# Tuning a minibinder against a PaiB family regulator

The target is a negative transcriptional regulator of the PaiB family from Jiangellaceae, and the sequence used here may be just one domain of it. The site combines a helical surface, where acidic side chains mingle with hydrophobic ones, and neighboring loops rich in proline and glycine.

Target sequence: MHTPRHFRADSPDREGRLVRENPFGLIVCGGSPASGGGAASGGAAGAGVAPVATHVPMLRKPGPDGRPPADDEPLLGGVIVGHLAKVNPQAAALRTAGSALAVFLGPDGYVSPTWYDGDRPNVPTWNYAAVHVSGPLRVVDDRDEALAIIMASIDATEAYAGTGWDPTPSLDYVDQLLAGIVAFELTAADVRSTFKLSQNKPVETQRRVAATLAASTHGRDREVAALMTDVLRLGDDEPT

The starting design, a 72-residue minibinder: RDRRDRRDRRDRRDRNELMKNTPLVWAVVFEALRDGKIDESDLQEIWRLYRQSRSGELTREEFQEKLRRILR

All structures and binding effects described here are inferred by computation, and none has been observed in an experiment. Each candidate is compared with the reference, meaning the best design so far. Substitutions are always in the binder, and the residues they contact belong to the target.

## K20->Q, L24->M and E40->S

What happens when three helices change at once? In the binder's first helix, K20 grazes the target's P64. L24 in the second rests against E145, and E40 in the third against T168.

The combination is computed to be favorable and becomes the reference. Q20 and S40 keep the same partners, while M24 reaches D144 as well as E145. Methionine's flexible chain may fit along both acids, and dropping E40 may ease repulsion from an acidic surface, but neither effect is isolated.

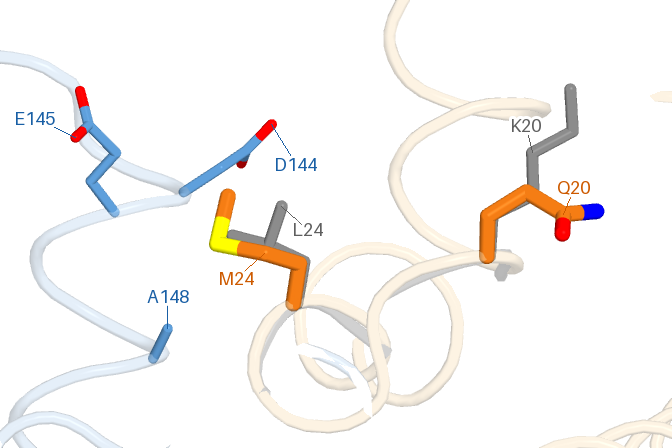
L24->M and K20->Q with the target's D144, E145 and A148; in the close-ups, old side chains are gray, new ones orange and target residues blue. Here and below, any dashes link polar atoms that lie close in one sampled model; the text goes by what most predictions agree on, which may be fewer bonds.

## F30->M and Q44->W

Can an aromatic ring be removed from one helix and added to another? The binder's F30 lies against L147, M151 and V174, while Q44 hydrogen-bonds to D166 and T168.

This candidate is predicted to be very harmful, and no reliable bound structure emerges. Tryptophan may be too bulky for the polar spot that glutamine occupies, though methionine at position 30 could also be responsible.

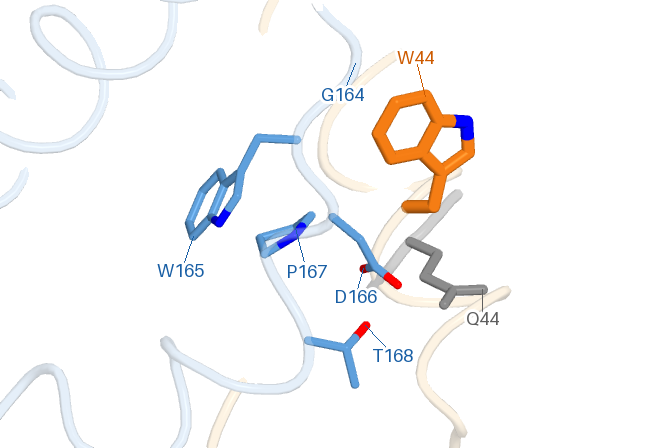
Q44->W overlaid on the reference pose, near the target's D166, P167 and T168.

## L18->K, R51->G and S53->G

How much do glancing contacts matter? The binder's L18 brushes D144. In the third helix, R51 skims D155, T163 and G164, and S53 skims D65 and R67.

The modelled interaction gets much weaker, with no trustworthy placement of the binder. Such light contacts hardly explain that. Glycine favors flexibility, so two of them might destabilize the helix, although L18->K cannot be ruled out.

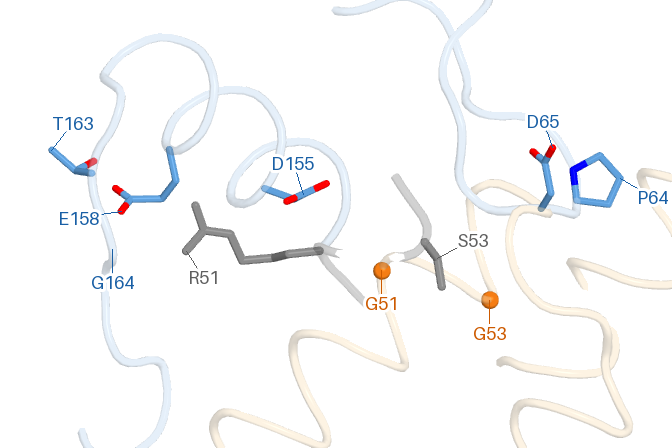
R51->G and S53->G overlaid on the reference pose, with the target's D65, D155 and T163.

## T22->V, M24->L and Q64->A

What do three modest swaps do? The binder's T22 opens the second helix, hydrogen-bonding to the backbone of P64 and leaning on D65 and G66. M24 covers D144 and E145, and the binder's Q64, in the fourth helix, has no lasting partner.

Together they are computed to be strongly unfavorable. V22 keeps the bond between backbones but lacks threonine's hydroxyl for the other. L24 touches only E145, and the binder's W47 loses W165. Any of these losses could contribute.

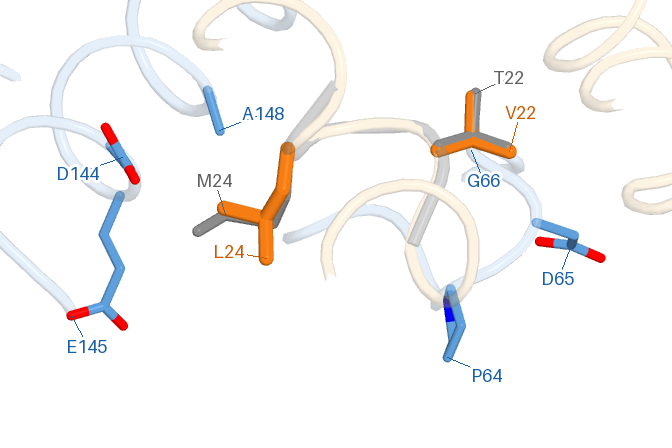
T22->V and M24->L beside the target's P64, D65, G66, D144 and E145.

## F30->L

Does the binder's position 30, in the second helix, need its ring? F30 sits against L147, M151 and V174.

Leucine is predicted to be helpful, and this candidate becomes the reference. L30 takes different partners: L171, D172 and D175. The binder's W26 and V29 also gain L171, and W26 reaches T168, while S40 and Q44 lose their contacts with T168 and D166, respectively. The smaller hydrophobic side chain probably lets the helix settle around the target's L171.

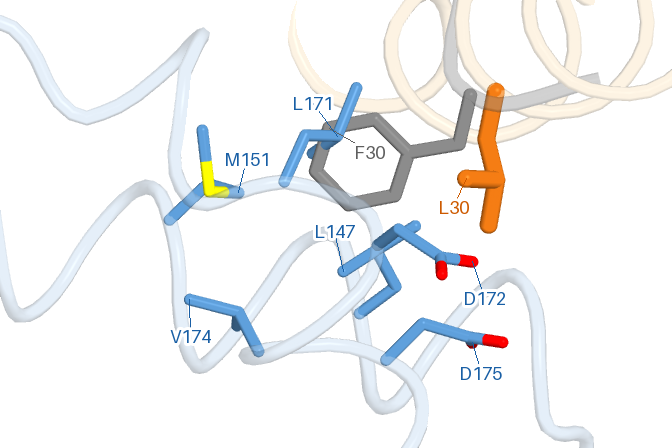
F30->L among the target's L147, M151, L171, D172, V174 and D175.

## L30->V and L43->I

What about branching closer to the backbone? The binder's L30 meets L171, D172 and D175, and L43 in the third helix rests on T168.

The modelled interaction becomes far weaker. V30 no longer reaches D172, and I43 shifts to L171. The binder's W26 loses T168, V29 loses L171, and R34 ends up near the target's like-charged R143. Both new residues suit helices less well than leucine and may disturb the fit, but their effects cannot be separated.

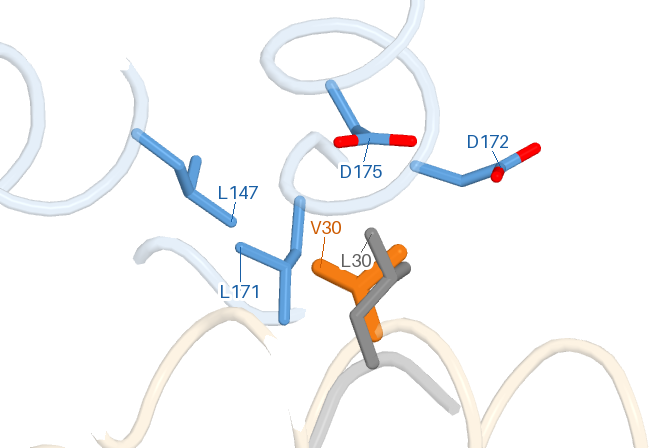
L30->V with the target's L147, L171, D172 and D175.

## R7->N, N21->L and W26->M

Can methionine stand in for tryptophan while two loop residues change? The binder's R7 has no regular partner and N21 only brushes G63 and P64, whereas W26 spans L147, M151, T168 and L171.

The set is computed to be highly unfavorable, leaving no dependable model of the complex. Losing the broad ring over that largely hydrophobic patch is the likeliest cause, though it is not tested alone.

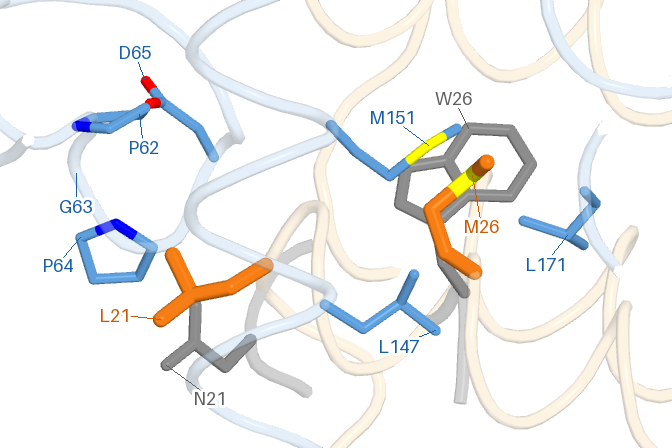
W26->M and N21->L overlaid on the reference pose, with the target's P64, L147, M151 and L171.

## R7->M

Does the charge at the binder's position 7 matter? R7 lies in a loop and makes no sustained contact with the target.

The substitution is predicted to be harmless but no improvement, so the reference stays. M7 finds no partner either. This suggests that losing R7's charge is not what hurt the previous candidate.

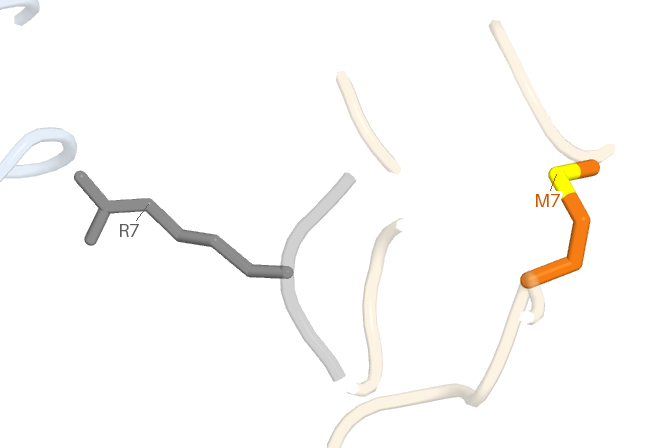
R7->M with the old binder overlaid on the new pose, and no target residue near enough to draw.

## D14->E and S40->Q

What comes of lengthening two polar side chains? In the current reference, neither the binder's D14, in the first helix, nor S40, in the third, holds a steady contact.

The modelled interaction gets stronger, and both substitutions are carried forward. E14 remains without a partner, but Q40 hydrogen-bonds to T168 and lies against P169. The binder's W47 gains M151 and D155, and R54 gains P68, although V29, L30 and Y50 each give up an interaction. Glutamine's reach and neutral amide offer a plausible explanation, but E14 may contribute too.

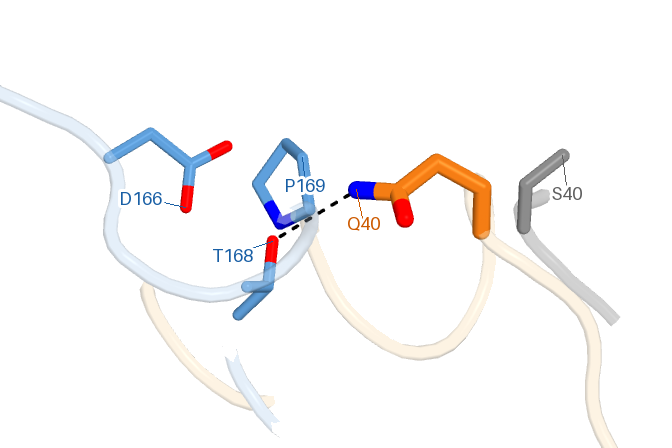
S40->Q beside the target's D166, T168 and P169.

## L30->W

How does a large ring fare at the binder's position 30? L30 now touches L171 and D175.

Tryptophan is computed to be unfavorable. W30 contacts L171 and D172, but the binder's W26 loses L171, and R34 loses its salt bridges to D172 and D175. New contacts from W47 and S53 apparently do not compensate. As with phenylalanine, the ring may be too bulky for its neighbors to sit at their best.

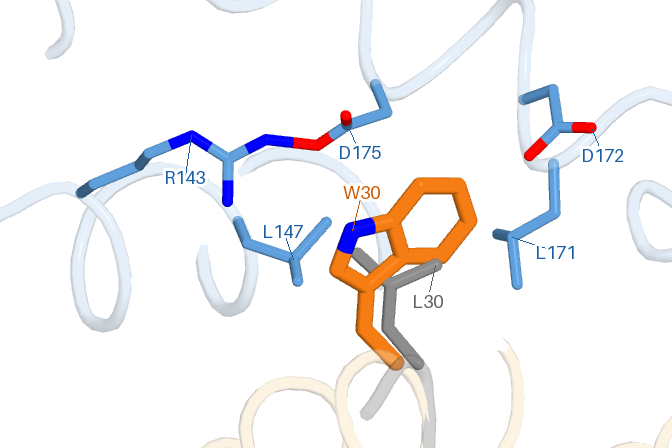
L30->W with the target's L147, L171, D172 and D175.

## N21->H, R34->V and G56->Y

Can larger loop residues be traded for a charge on the second helix? The binder's N21 grazes G63 and P64, G56 grazes R67, and R34 forms salt bridges with D172 and D175.

The trade is predicted to be very harmful. H21 settles against P64 and Y56 against R67, but V34 has no stable partner. Losing the charge pairing is the most evident cost, and it echoes the L30->W result, though the loop substitutions could share the blame.

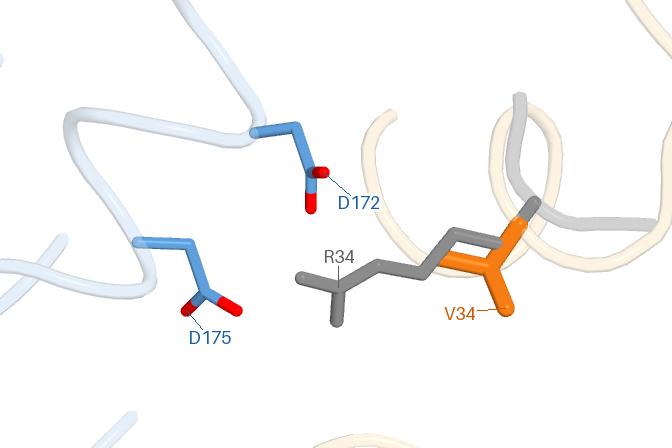
R34->V opposite the target's D172 and D175.

## T22->V

What does the hydroxyl of the binder's T22 contribute? This residue makes two hydrogen bonds to the backbone of P64 and touches D65 and G66.

Valine is predicted to be harmless, with no real gain, and the reference is unchanged. V22 keeps the bond between backbones and nestles against all three loop residues. Its similar shape seems sufficient, which points toward the other substitutions in the earlier T22->V combination.

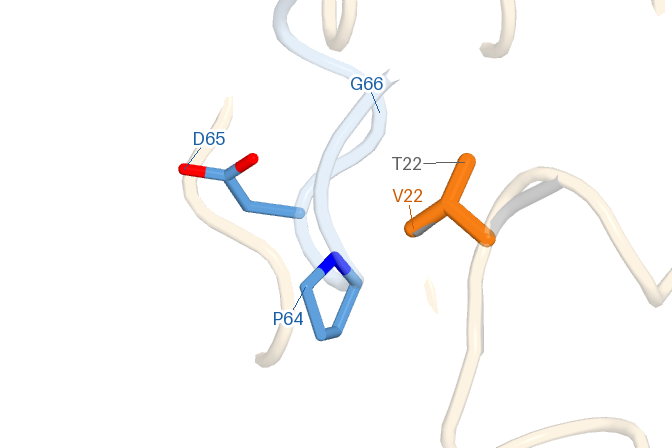
T22->V against the target's P64, D65 and G66.

## Q20->K, T22->V and M24->L

What if that valine comes with two starting residues restored? The binder's Q20 skims P64, T22 bonds to the same proline, and M24 lies across D144 and E145.

Here the modelled interaction gets much weaker. K20 still only skims P64, V22 behaves as before, and L24 loses D144. Since valine alone is tolerated and M24->L appears in both unfavorable T22->V combinations, leucine is the main suspect.

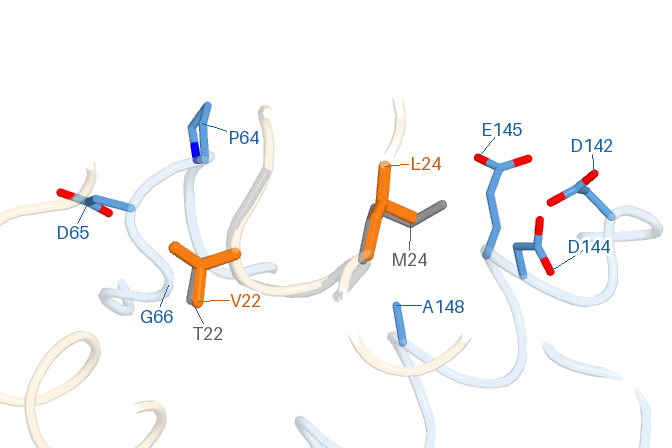
T22->V and M24->L with the target's P64, D65, G66, D144 and E145.

## N16->D, Q20->K and S53->A

How sensitive is the rim of the interface? The binder's N16, in the first helix, has no consistent partner. Q20 brushes P64, and S53 brushes D65, G66 and R67.

The computed effect is roughly neutral, so the reference stands. D16, K20 and A53 leave those contacts as they were. Lysine's tolerance here adds to the case against L24, without proving it.

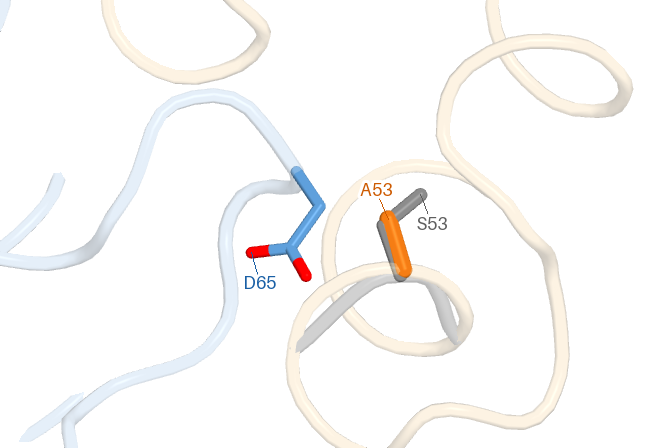
S53->A beside the target's D65.

## R10->L and R51->M

Can two arginines become hydrophobic? The binder's R10, in a loop, forms a salt bridge with D144, and R51 lightly touches D155.

The pair is computed to be strongly unfavorable, and no convincing bound arrangement is found. Neither replacement can pair with an aspartate, so lost charge attraction is a reasonable guess. Both candidates that remove R51 fare badly, but neither removes it alone.

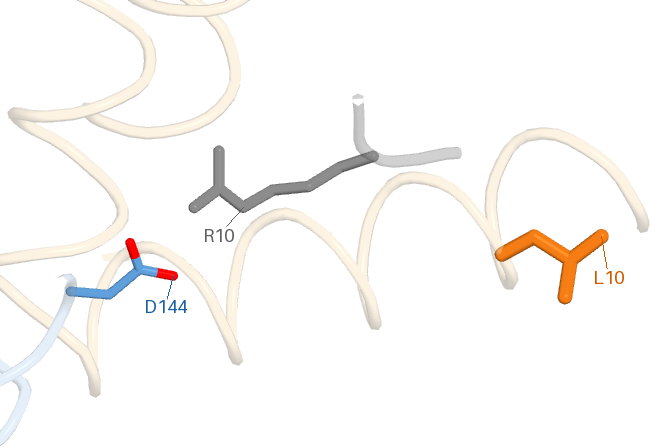
R10->L overlaid on the reference pose, near the target's D144.

## What the target wants from a binder

The best design carries D14->E, K20->Q, L24->M, F30->L and E40->Q, the last by way of serine. Its predicted interaction is far stronger than the starting design's, and its interface is modelled with confidence.

Final sequence: RDRRDRRDRRDRRERNELMQNTPMVWAVVLEALRDGKIDQSDLQEIWRLYRQSRSGELTREEFQEKLRRILR

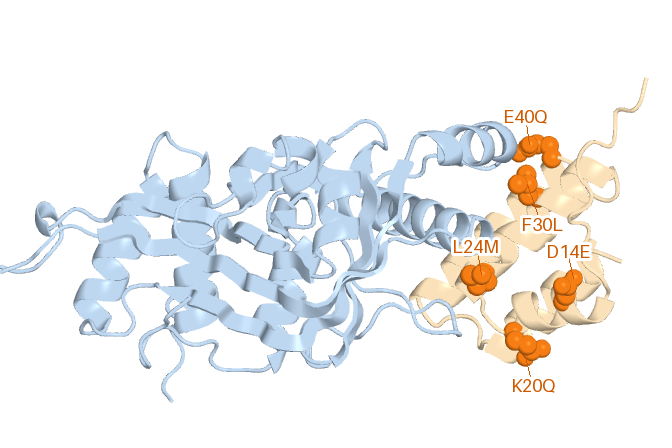
The final complex, with the target pale blue, the binder pale orange and side chains that differ from the start as orange spheres.

The predictions favor a hydrophobic center on the binder. W26 covers the target's L147, M151 and L171, and W47 spans M151, D155 and the stretch from D166 to T168. The clearest single lesson is at binder position 30, where leucine against L171 does better than phenylalanine or tryptophan.

Around that center, the favored design answers the target's acids with arginines: R10 pairs with D144, R34 with D172 and D175, and R54 with D155. It places a flexible methionine at position 24, along D144 and E145, and a long, neutral glutamine at position 40, by T168. Position 22 holds the target's P64 through its backbone and accepts threonine or valine. Binder positions 7, 16, 20 and 53 tolerate some variation.

The predictions argue against large rings at position 30. On the weaker evidence of combined substitutions, they also discourage shrinking W26, restoring L24, placing valine at 30 or tryptophan at 44, putting glycines in the third helix, and removing arginines that face the target's acids.